# Fitting a minibinder to a FimD/PapC C-terminal domain

The starting design is a helical minibinder of 94 residues that lies across the strands of a FimD/PapC C-terminal domain-containing protein from Escherichia coli.

Target sequence: TTMVTFTKKTGKAMLFDVKRPDGTPPPMAAEALTADGKSAGYIAQGGRLFVRNLDAEKGTLRIVWGSGQNDSCVIHYSVSGENARGNAVPVTHSVICTGE

Starting design: SDDPELAGVVLSEDESMFLAFNRDMAEYYVKKHGLSKKELEKYKRMLERTALRLKKENPKELKKWADSFMDNMTNFKKIMEIFKRFLKLAKKMD

Here is the predicted structure of the unmutated complex.
């Protein structure tokens, strides 16, 4: 277990403000999945997505709340540690979640 | 923070994430209970004060709360339970 980095060793906290193109958020409890299908977290109130330990500065998350074609959308994120102010406040990234 | 006694208190990244989650979920709570926008601001301030006060007075306790949230982010039922418990603590400490 010690060879698998636990969250307490490292981990960049990510906060996304997720909206669909019509300006509405995905519904609360929608699940965020990484490209390999693993759960990264859930949409909270107002489209806020709280994730930890994303391995790359760029990637995709698939947001799913049902099995139909209109029950998911994809975000493309690109984050930079260079904009950190050196305090502990997580950087909020505004993203648009588009249909697949 | 608006409270001068807490003005110099700095939260870790995980603790800030936890507070942000609780502040967002206060909106859910207020809507669920038919409470006003004024009451929403009251709850947001109460949650912030609680986190900052814990950081100042019992930082290991706040770290445990934040770690519990971060460890359970992929379990929606669990993070909702954590929010409810922290809100209860905040009401007690207020």
């Amino acid at each position: 277990t010690t060879m698998v980095t636990f969250t307490k060793k490292t981990g960049k906290a990510m906060l996304f403000d997720v909206k669909r193109p019509d300006g509405t958020p995905p519904p609360m409890a929608a699940e965020a999945l990484t490209a390999d299908g693993k759960s990264a977290g859930y949409i909270a109130q107002g489209g806020r997505l709280f994730v930890r330990n994303l391995d790359a500065e760029k990637g995709t998350l698939r947001i799913v709340w049902g099995s139909g074609q209109n029950d998911s959308c994809v975000i493309h994120y690109s984050v930079s540690g260079e904009n950190a102010r050196g305090n502990a406040v997580p950087v909020t990234h505004s993203v648009i979640c588009t249909g697949e | 923070s608006d409270d001068p006694e807490l003005a110099g208190v700095v939260l870790s990244e995980d603790e800030s994430m936890f507070l942000a989650f609780n502040r967002d979920m206060a909106e859910y709570y207020v809507k669920k209970h038919g409470l006003s926008k004024k009451e929403l601001e009251k709850y947001k301030r109460m949650l912030e004060r609680t986190a900052l006060r814990l950081k100042k007075e019992n930082p290991k306790e706040l770290k445990k709360w934040a770690d519990s949230f971060m460890d359970n982010m992929t379990n929606f039922k669990k993070i909702m339970e954590i929010f409810k418990r922290f809100l209860k603590l905040a009401k007690k400490m207020d």

Binder helix 1 sets M17, A20 and F21 against target F50, while its D24 forms a salt bridge with target R48. Helix 3 and the following loop cover target F50, V51 and R52, and binder F76, on helix 4, rests against target M28, A29 and Y42. All structures and binding effects here are computed, not measured.

Below, residues belong to the binder unless marked as the target's. Each variant is built on the current lead, initially the starting design, and compared with it.

## The face around target F50

Problem: What does F21->V + F69->R do to predicted binding?

Solution: It becomes far weaker. Both phenylalanines lie against target F50, with F21 also reaching target A44, and the variant cannot be placed reliably. Shrinking one and charging the other probably spoils a nonpolar cluster, though their effects cannot be separated.

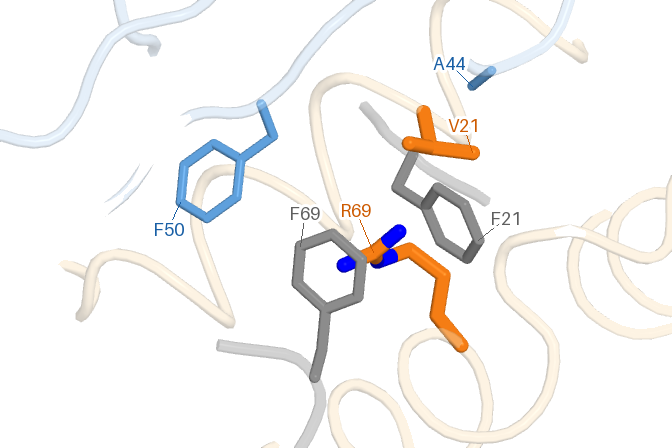
F21->V + F69->R beside target A44 and F50, with old side chains gray, new ones orange and target residues blue. The close-ups each come from a single predicted structure, whose polar contacts are dashed; the discussion ignores those that don't recur across predictions.

Problem: How does D24->M + F69->I rank?

Solution: Far worse, with no dependable binding mode. Methionine cannot keep the salt bridge from helix 1 to target R48, and branched isoleucine may fit target F50 less well than the flat ring on helix 3. Either change could be responsible.

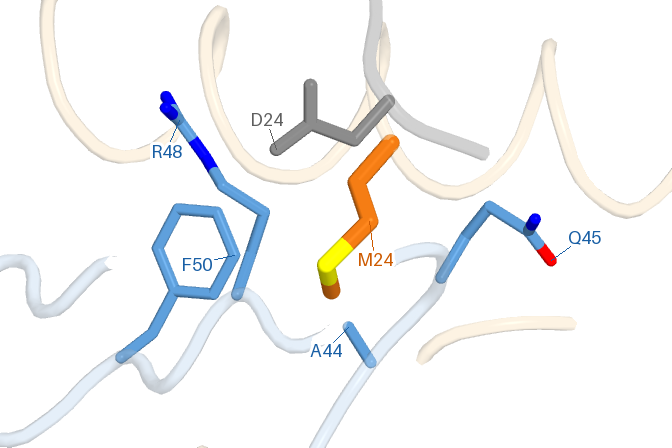
D24->M, laid onto the earlier pose, near target A44, Q45, R48 and F50.

Problem: What comes of L11->F + F21->L + K31->D?

Solution: The combination is computed to be strongly unfavorable, and its position on the target is uncertain. In the current lead, L11 only grazes target A88, as K31 does target Q45. F21 sits against target A44 and F50, so losing its ring is a plausible but unproven cause.

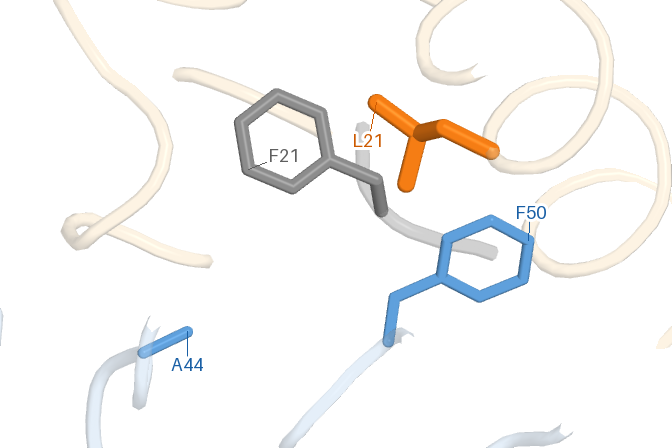
F21->L next to target A44 and F50.

## The periphery and flanking contacts

Problem: Does E5->D + S68->A change the ranking?

Solution: Yes, the variant ranks far better and becomes the current lead. Neither position, in an early loop and helix 3 respectively, holds a steady target contact before or after. Elsewhere, M25 gains contact with target Q45 and S16 loses contact with target P90. These shifts do not readily explain the gain. Alanine may stabilize helix 3, but neither mutation is tested alone.

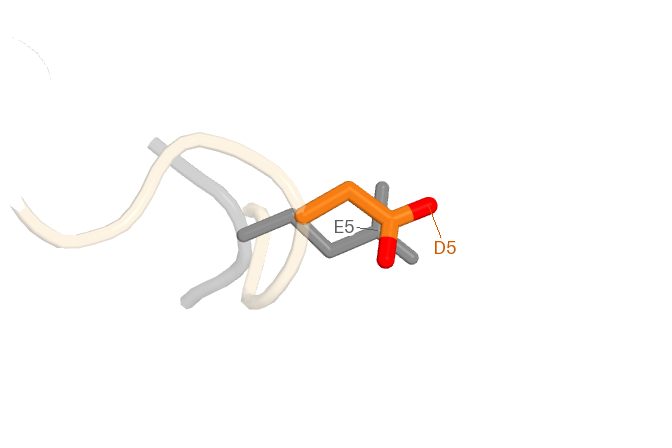
E5->D, with no target residue close enough to draw.

Problem: What happens with S16->F + F76->L?

Solution: Predicted binding is much weaker, and no convincing complex emerges. In the current lead, S16 on helix 1 hydrogen-bonds to the backbone of target A88, which a phenylalanine side chain cannot do. Leucine, meanwhile, may cover target M28, A29 and Y42 less fully than F76.

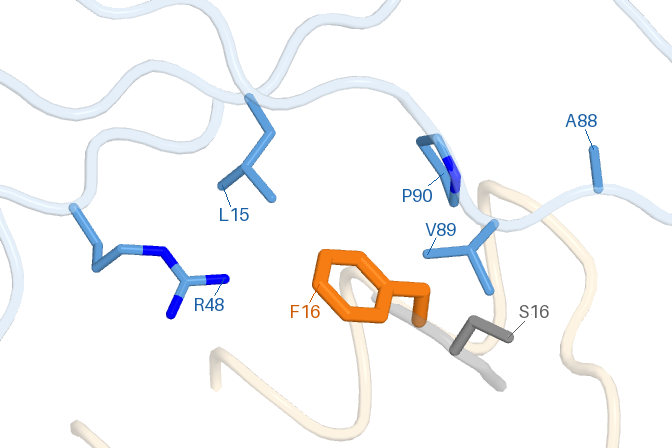
S16->F among target L15, R48, A88, V89 and P90.

Problem: How does F76->D fare by itself?

Solution: It ranks far worse. The ring's contacts with target M28, A29 and Y42 give way to a binder with no reliable placement. Aspartate is short, charged and costly to remove from water, so this patch probably needs a sizeable nonpolar partner.

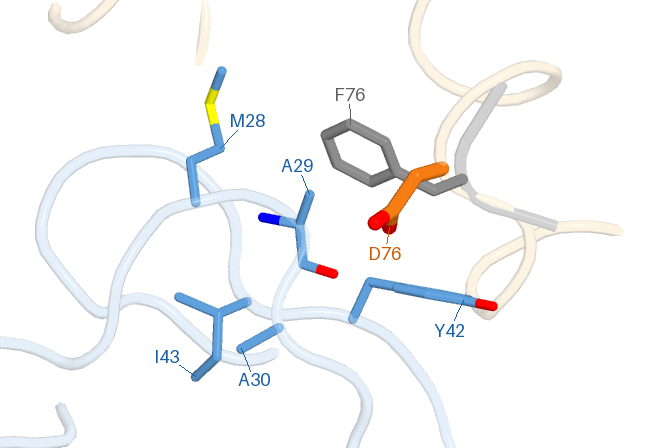
F76->D, laid onto the earlier pose, by target M28, A29 and Y42.

Problem: What is the effect of F69->Q on helix 3?

Solution: The mutation is computed to be highly unfavorable. F69 leans on target F50, whereas the glutamine variant finds no clear seat. Together with the arginine and isoleucine variants, this suggests that the aromatic ring helps, either by touching the target or by supporting the binder's fold.

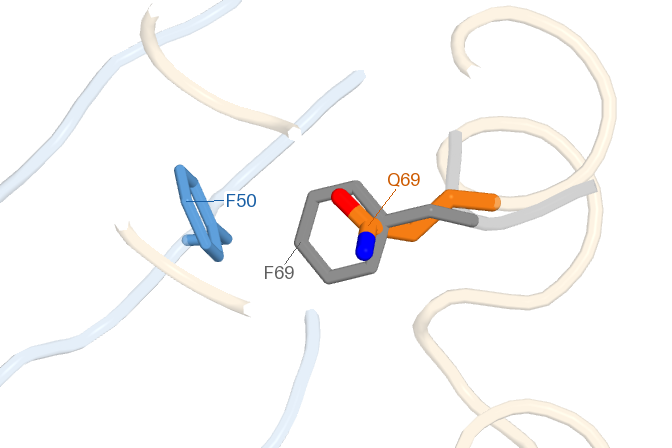
F69->Q beside target F50.

Problem: Where does S16->P + M70->L rank?

Solution: Far worse than the current lead, and its docking is uncertain. Proline removes the hydroxyl that bonds to target A88 and may distort helix 1. Leucine replaces a flexible methionine lying along target R52. The pairing leaves open which matters more.

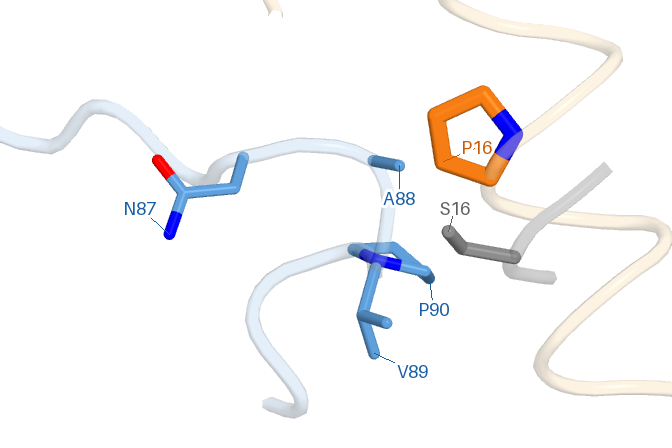
S16->P near target N87, A88, V89 and P90.

Problem: How does predicted binding respond to E13->P + N75->L + F76->N?

Solution: It is far weaker, with no trustworthy arrangement of the two chains. E13 and N75 only brush target N83 and Y42, respectively. A small polar asparagine replacing F76 echoes the aspartate result, although proline in helix 1 or leucine in the loop could add to the loss.

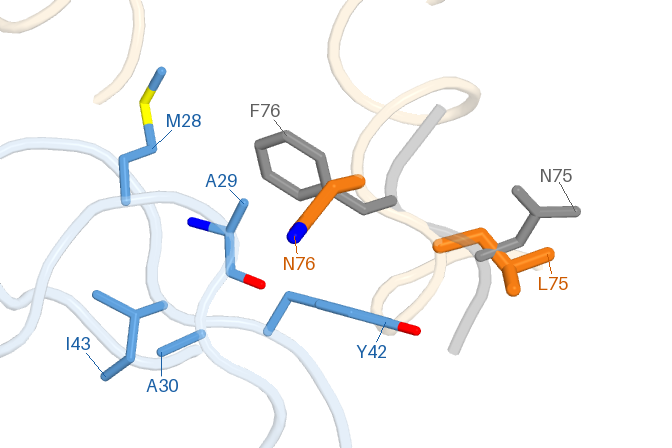
N75->L + F76->N, laid onto the earlier pose, near target M28, A29 and Y42.

## Beside the target loop at N87 and A88

Problem: What does L11->I do in the loop before helix 1?

Solution: It makes predicted binding much weaker. Leucine has no steady target contact, and isoleucine just skims target N87. Elsewhere, S16 loses its hydrogen bond to target A88, M17 its contact with target L15, and M25 its contact with target Q45. Branching close to the backbone may reshape the loop and shift the helix that follows.

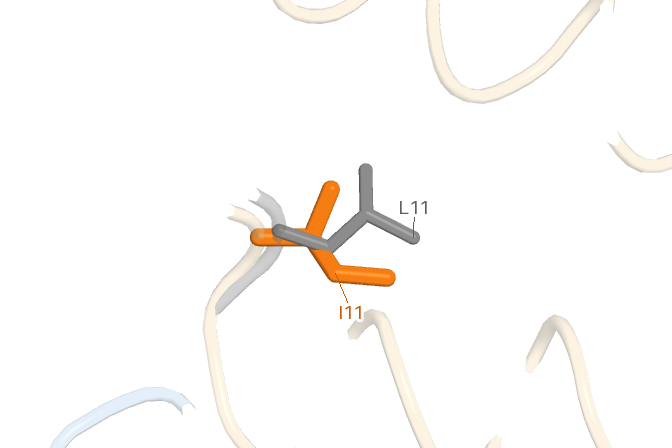
L11->I, with no target residue near enough to show.

Problem: How does S16->A compare with the current lead?

Solution: It ranks better and is carried forward. The serine's hydrogen bond to the backbone of target A88 gives way to simple packing against the same residue. Alanine favors helices and is easier to remove from water, which may outweigh the lost bond.

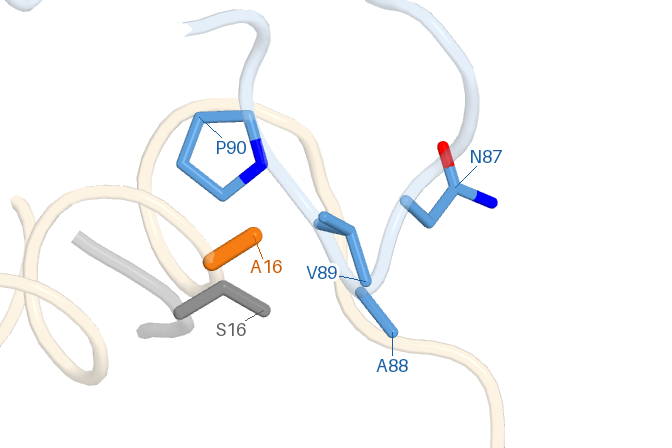
S16->A alongside target N87, A88, V89 and P90.

## Helix 3, its loop and the body of helix 1

Problem: What follows from M70->Q + D71->P?

Solution: The pair is computed to be very unfavorable, leaving the binding mode unresolved. In the current lead, M70 rests on target R52 and D71 lightly touches it. Glutamine makes that surface more polar, while proline could break helix 3, and either might unseat this segment.

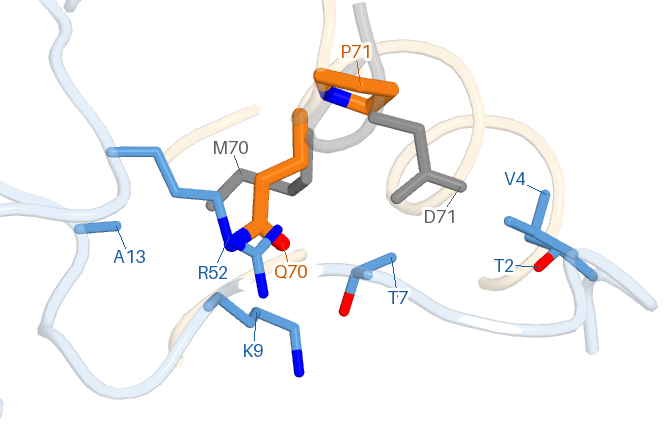
M70->Q + D71->P, laid onto the earlier pose, with target residues including K9, A13 and R52.

Problem: What does T74->G mean for predicted binding?

Solution: It is much weaker. Threonine sits against target S39 and A40, but with glycine the binder has no well-defined position. Removing the side chain probably costs that packing and loosens the loop between M73 and F76.

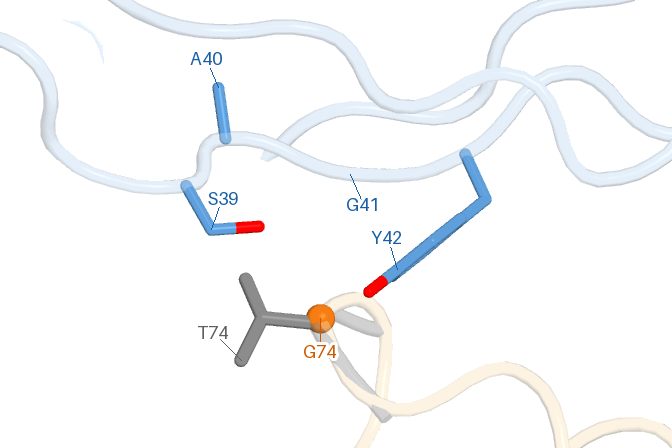
T74->G, laid onto the earlier pose, by target S39, A40, G41 and Y42.

Problem: How does D24->E + D67->N turn out?

Solution: It ranks far worse and yields no credible complex. D24 pairs with target R48, while D67 on helix 3 has no lasting target contact. Glutamate keeps the charge, so its extra length may be the difficulty, or asparagine may disturb the binder internally. The contacts do not settle this.

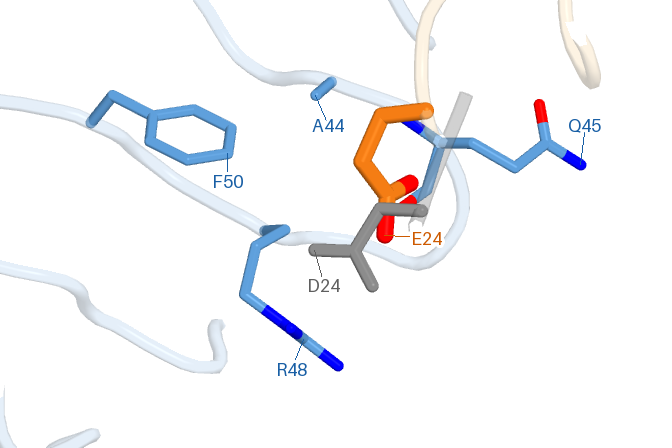
D24->E near target A44, Q45, R48 and F50.

Problem: Does V30->A on helix 1 affect predicted binding?

Solution: Yes, predicted binding is weaker. Neither valine nor alanine steadily touches the target, yet A16 loses its contact with target A88. The effect seems indirect, perhaps arising from looser packing within the binder.

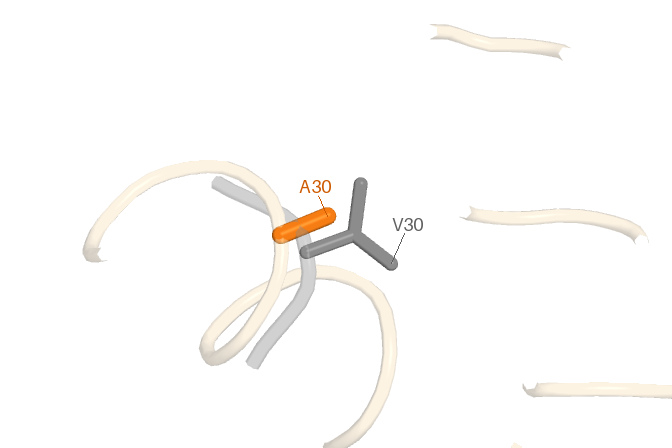
V30->A, with no target residue within drawing range.

Problem: What is the result of M25->V + M73->L?

Solution: The variant ranks far worse. L73 keeps methionine's contacts with target F50, V51 and R52, but V25 retains only target M28, losing target A44 and Q45. A16 also leaves target A88. New contacts of E13 with target P90 and M80 with target M28, plus a salt bridge from D14 to target R52, do not compensate. Valine's shorter reach is a likely factor, though leucine may contribute.

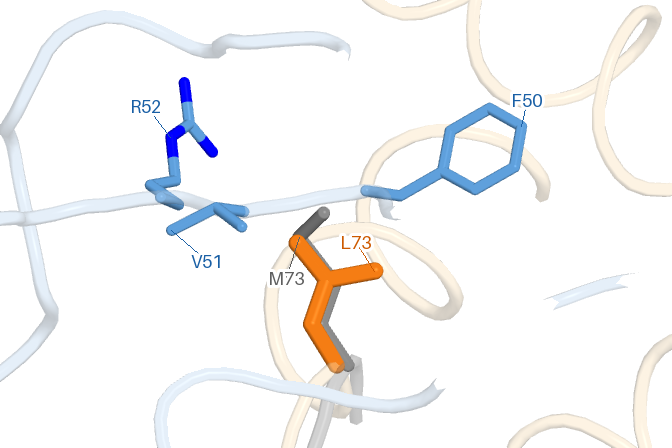
M73->L against target F50, V51 and R52.

Problem: How does the design respond to F21->R + M73->I?

Solution: Predicted binding is far weaker, and the binder cannot be confidently positioned. Both original residues touch target F50. Arginine brings charge to the nonpolar spot by target A44, and isoleucine may follow target V51 and R52 less easily than flexible methionine.

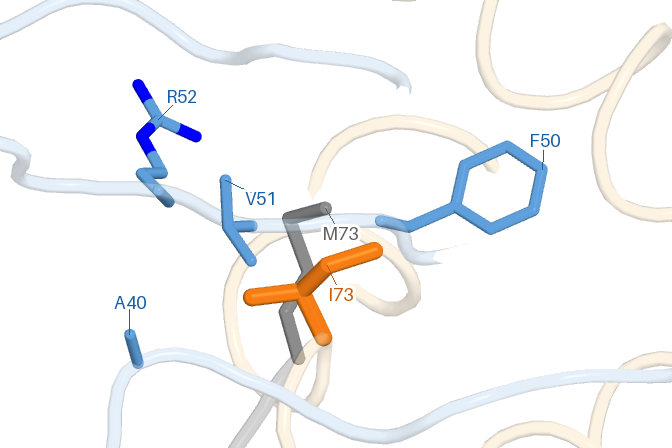
M73->I, laid onto the earlier pose, near target A40, F50, V51 and R52.

## The front of helix 1 and its neighbors

Problem: Where does A16->R + D24->T + K55->A stand?

Solution: It ranks better and becomes the current lead. Where alanine touches target A88, R16 lies along target N87 and P90 and hydrogen-bonds to the backbone of target G86. A long side chain with a hydrogen-donating tip plausibly suits this loop.

T24 gives up the salt bridge but still touches target R48, adding target Q45 and F50. Position 55, on helix 2, has no steady target contact either way. F21 loses target A44, and E27 loses target Q45. No single mutation can take the credit, but the salt bridge at position 24 is dispensable in this combination.

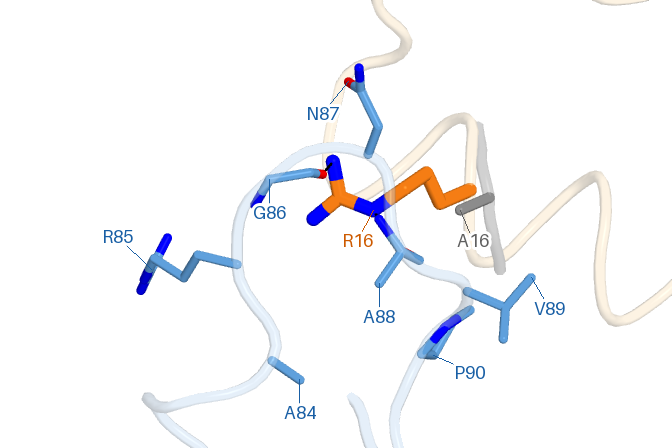
A16->R beside the target stretch from A84 to P90.

Problem: What does L11->M + M17->K + N75->M bring?

Solution: A change computed to be strongly unfavorable, with no reliable fit to the target. L11 only skirts target G86 and N87, and N75 target Y42, whereas M17 nestles among target A13, M14, L15, F50 and P90. Burying lysine's charge there is the likeliest cause, although the earlier isoleucine variant shows that position 11 is also sensitive.

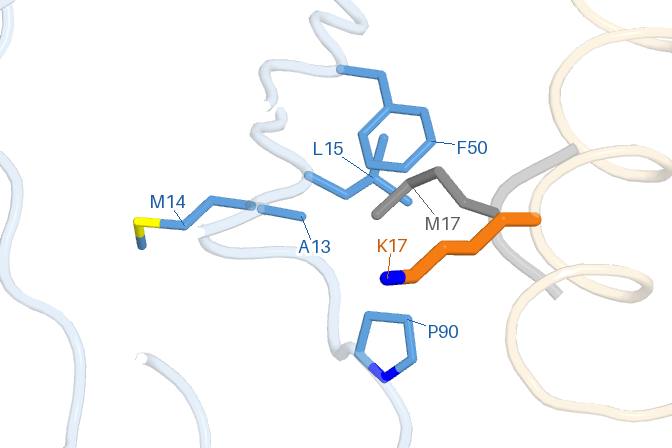
M17->K among target A13, M14, L15, F50 and P90.

## The whole interface

The best design carries E5->D + S16->R + D24->T + K55->A + S68->A relative to the start. It ranks far better than the starting design, and its interface is confidently predicted.

Final design: SDDPDLAGVVLSEDERMFLAFNRTMAEYYVKKHGLSKKELEKYKRMLERTALRLAKENPKELKKWADAFMDNMTNFKKIMEIFKRFLKLAKKMD

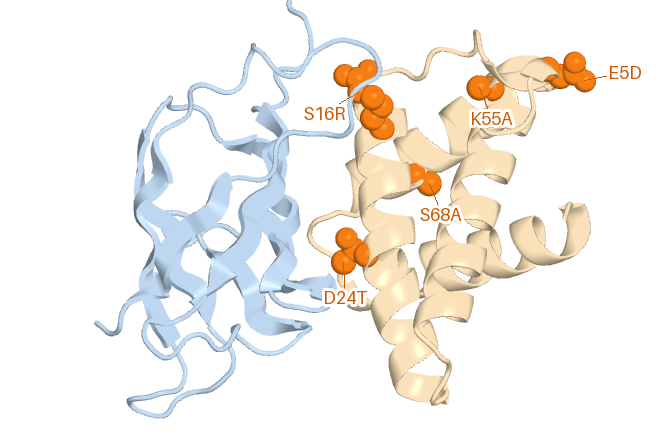
The final complex, with the target pale blue, the binder pale orange and side chains that differ from the start as orange spheres.

The predictions favor a nonpolar center over target F50, supplied by M17, F21 and M73. Beside it, they favor aromatic F76 against target M28, A29 and Y42, a long M25 reaching target M28 and A44, and T74 against target S39 and A40. Single mutations support keeping T74, F76 and also F69, although F69 is not among the final contacts. The evidence for M17, F21, M25 and M73 comes from combined changes.

Around the rim, the favored design uses polar side chains: R16 bonds to the backbone of target G86, compact T24 sits by target Q45 and R48, and acidic E27 and D71 pair with target R48 and R52, respectively. Position 16 accommodates both alanine and arginine, so size alone does not appear to decide its fit.

The predictions disfavor variants that put charged or polar groups into the nonpolar patches, shorten or branch the central side chains, or introduce proline into the contacting helices or glycine at position 74. They also favor keeping L11 and V30, which hardly meet the target but appear to hold the binding face in place.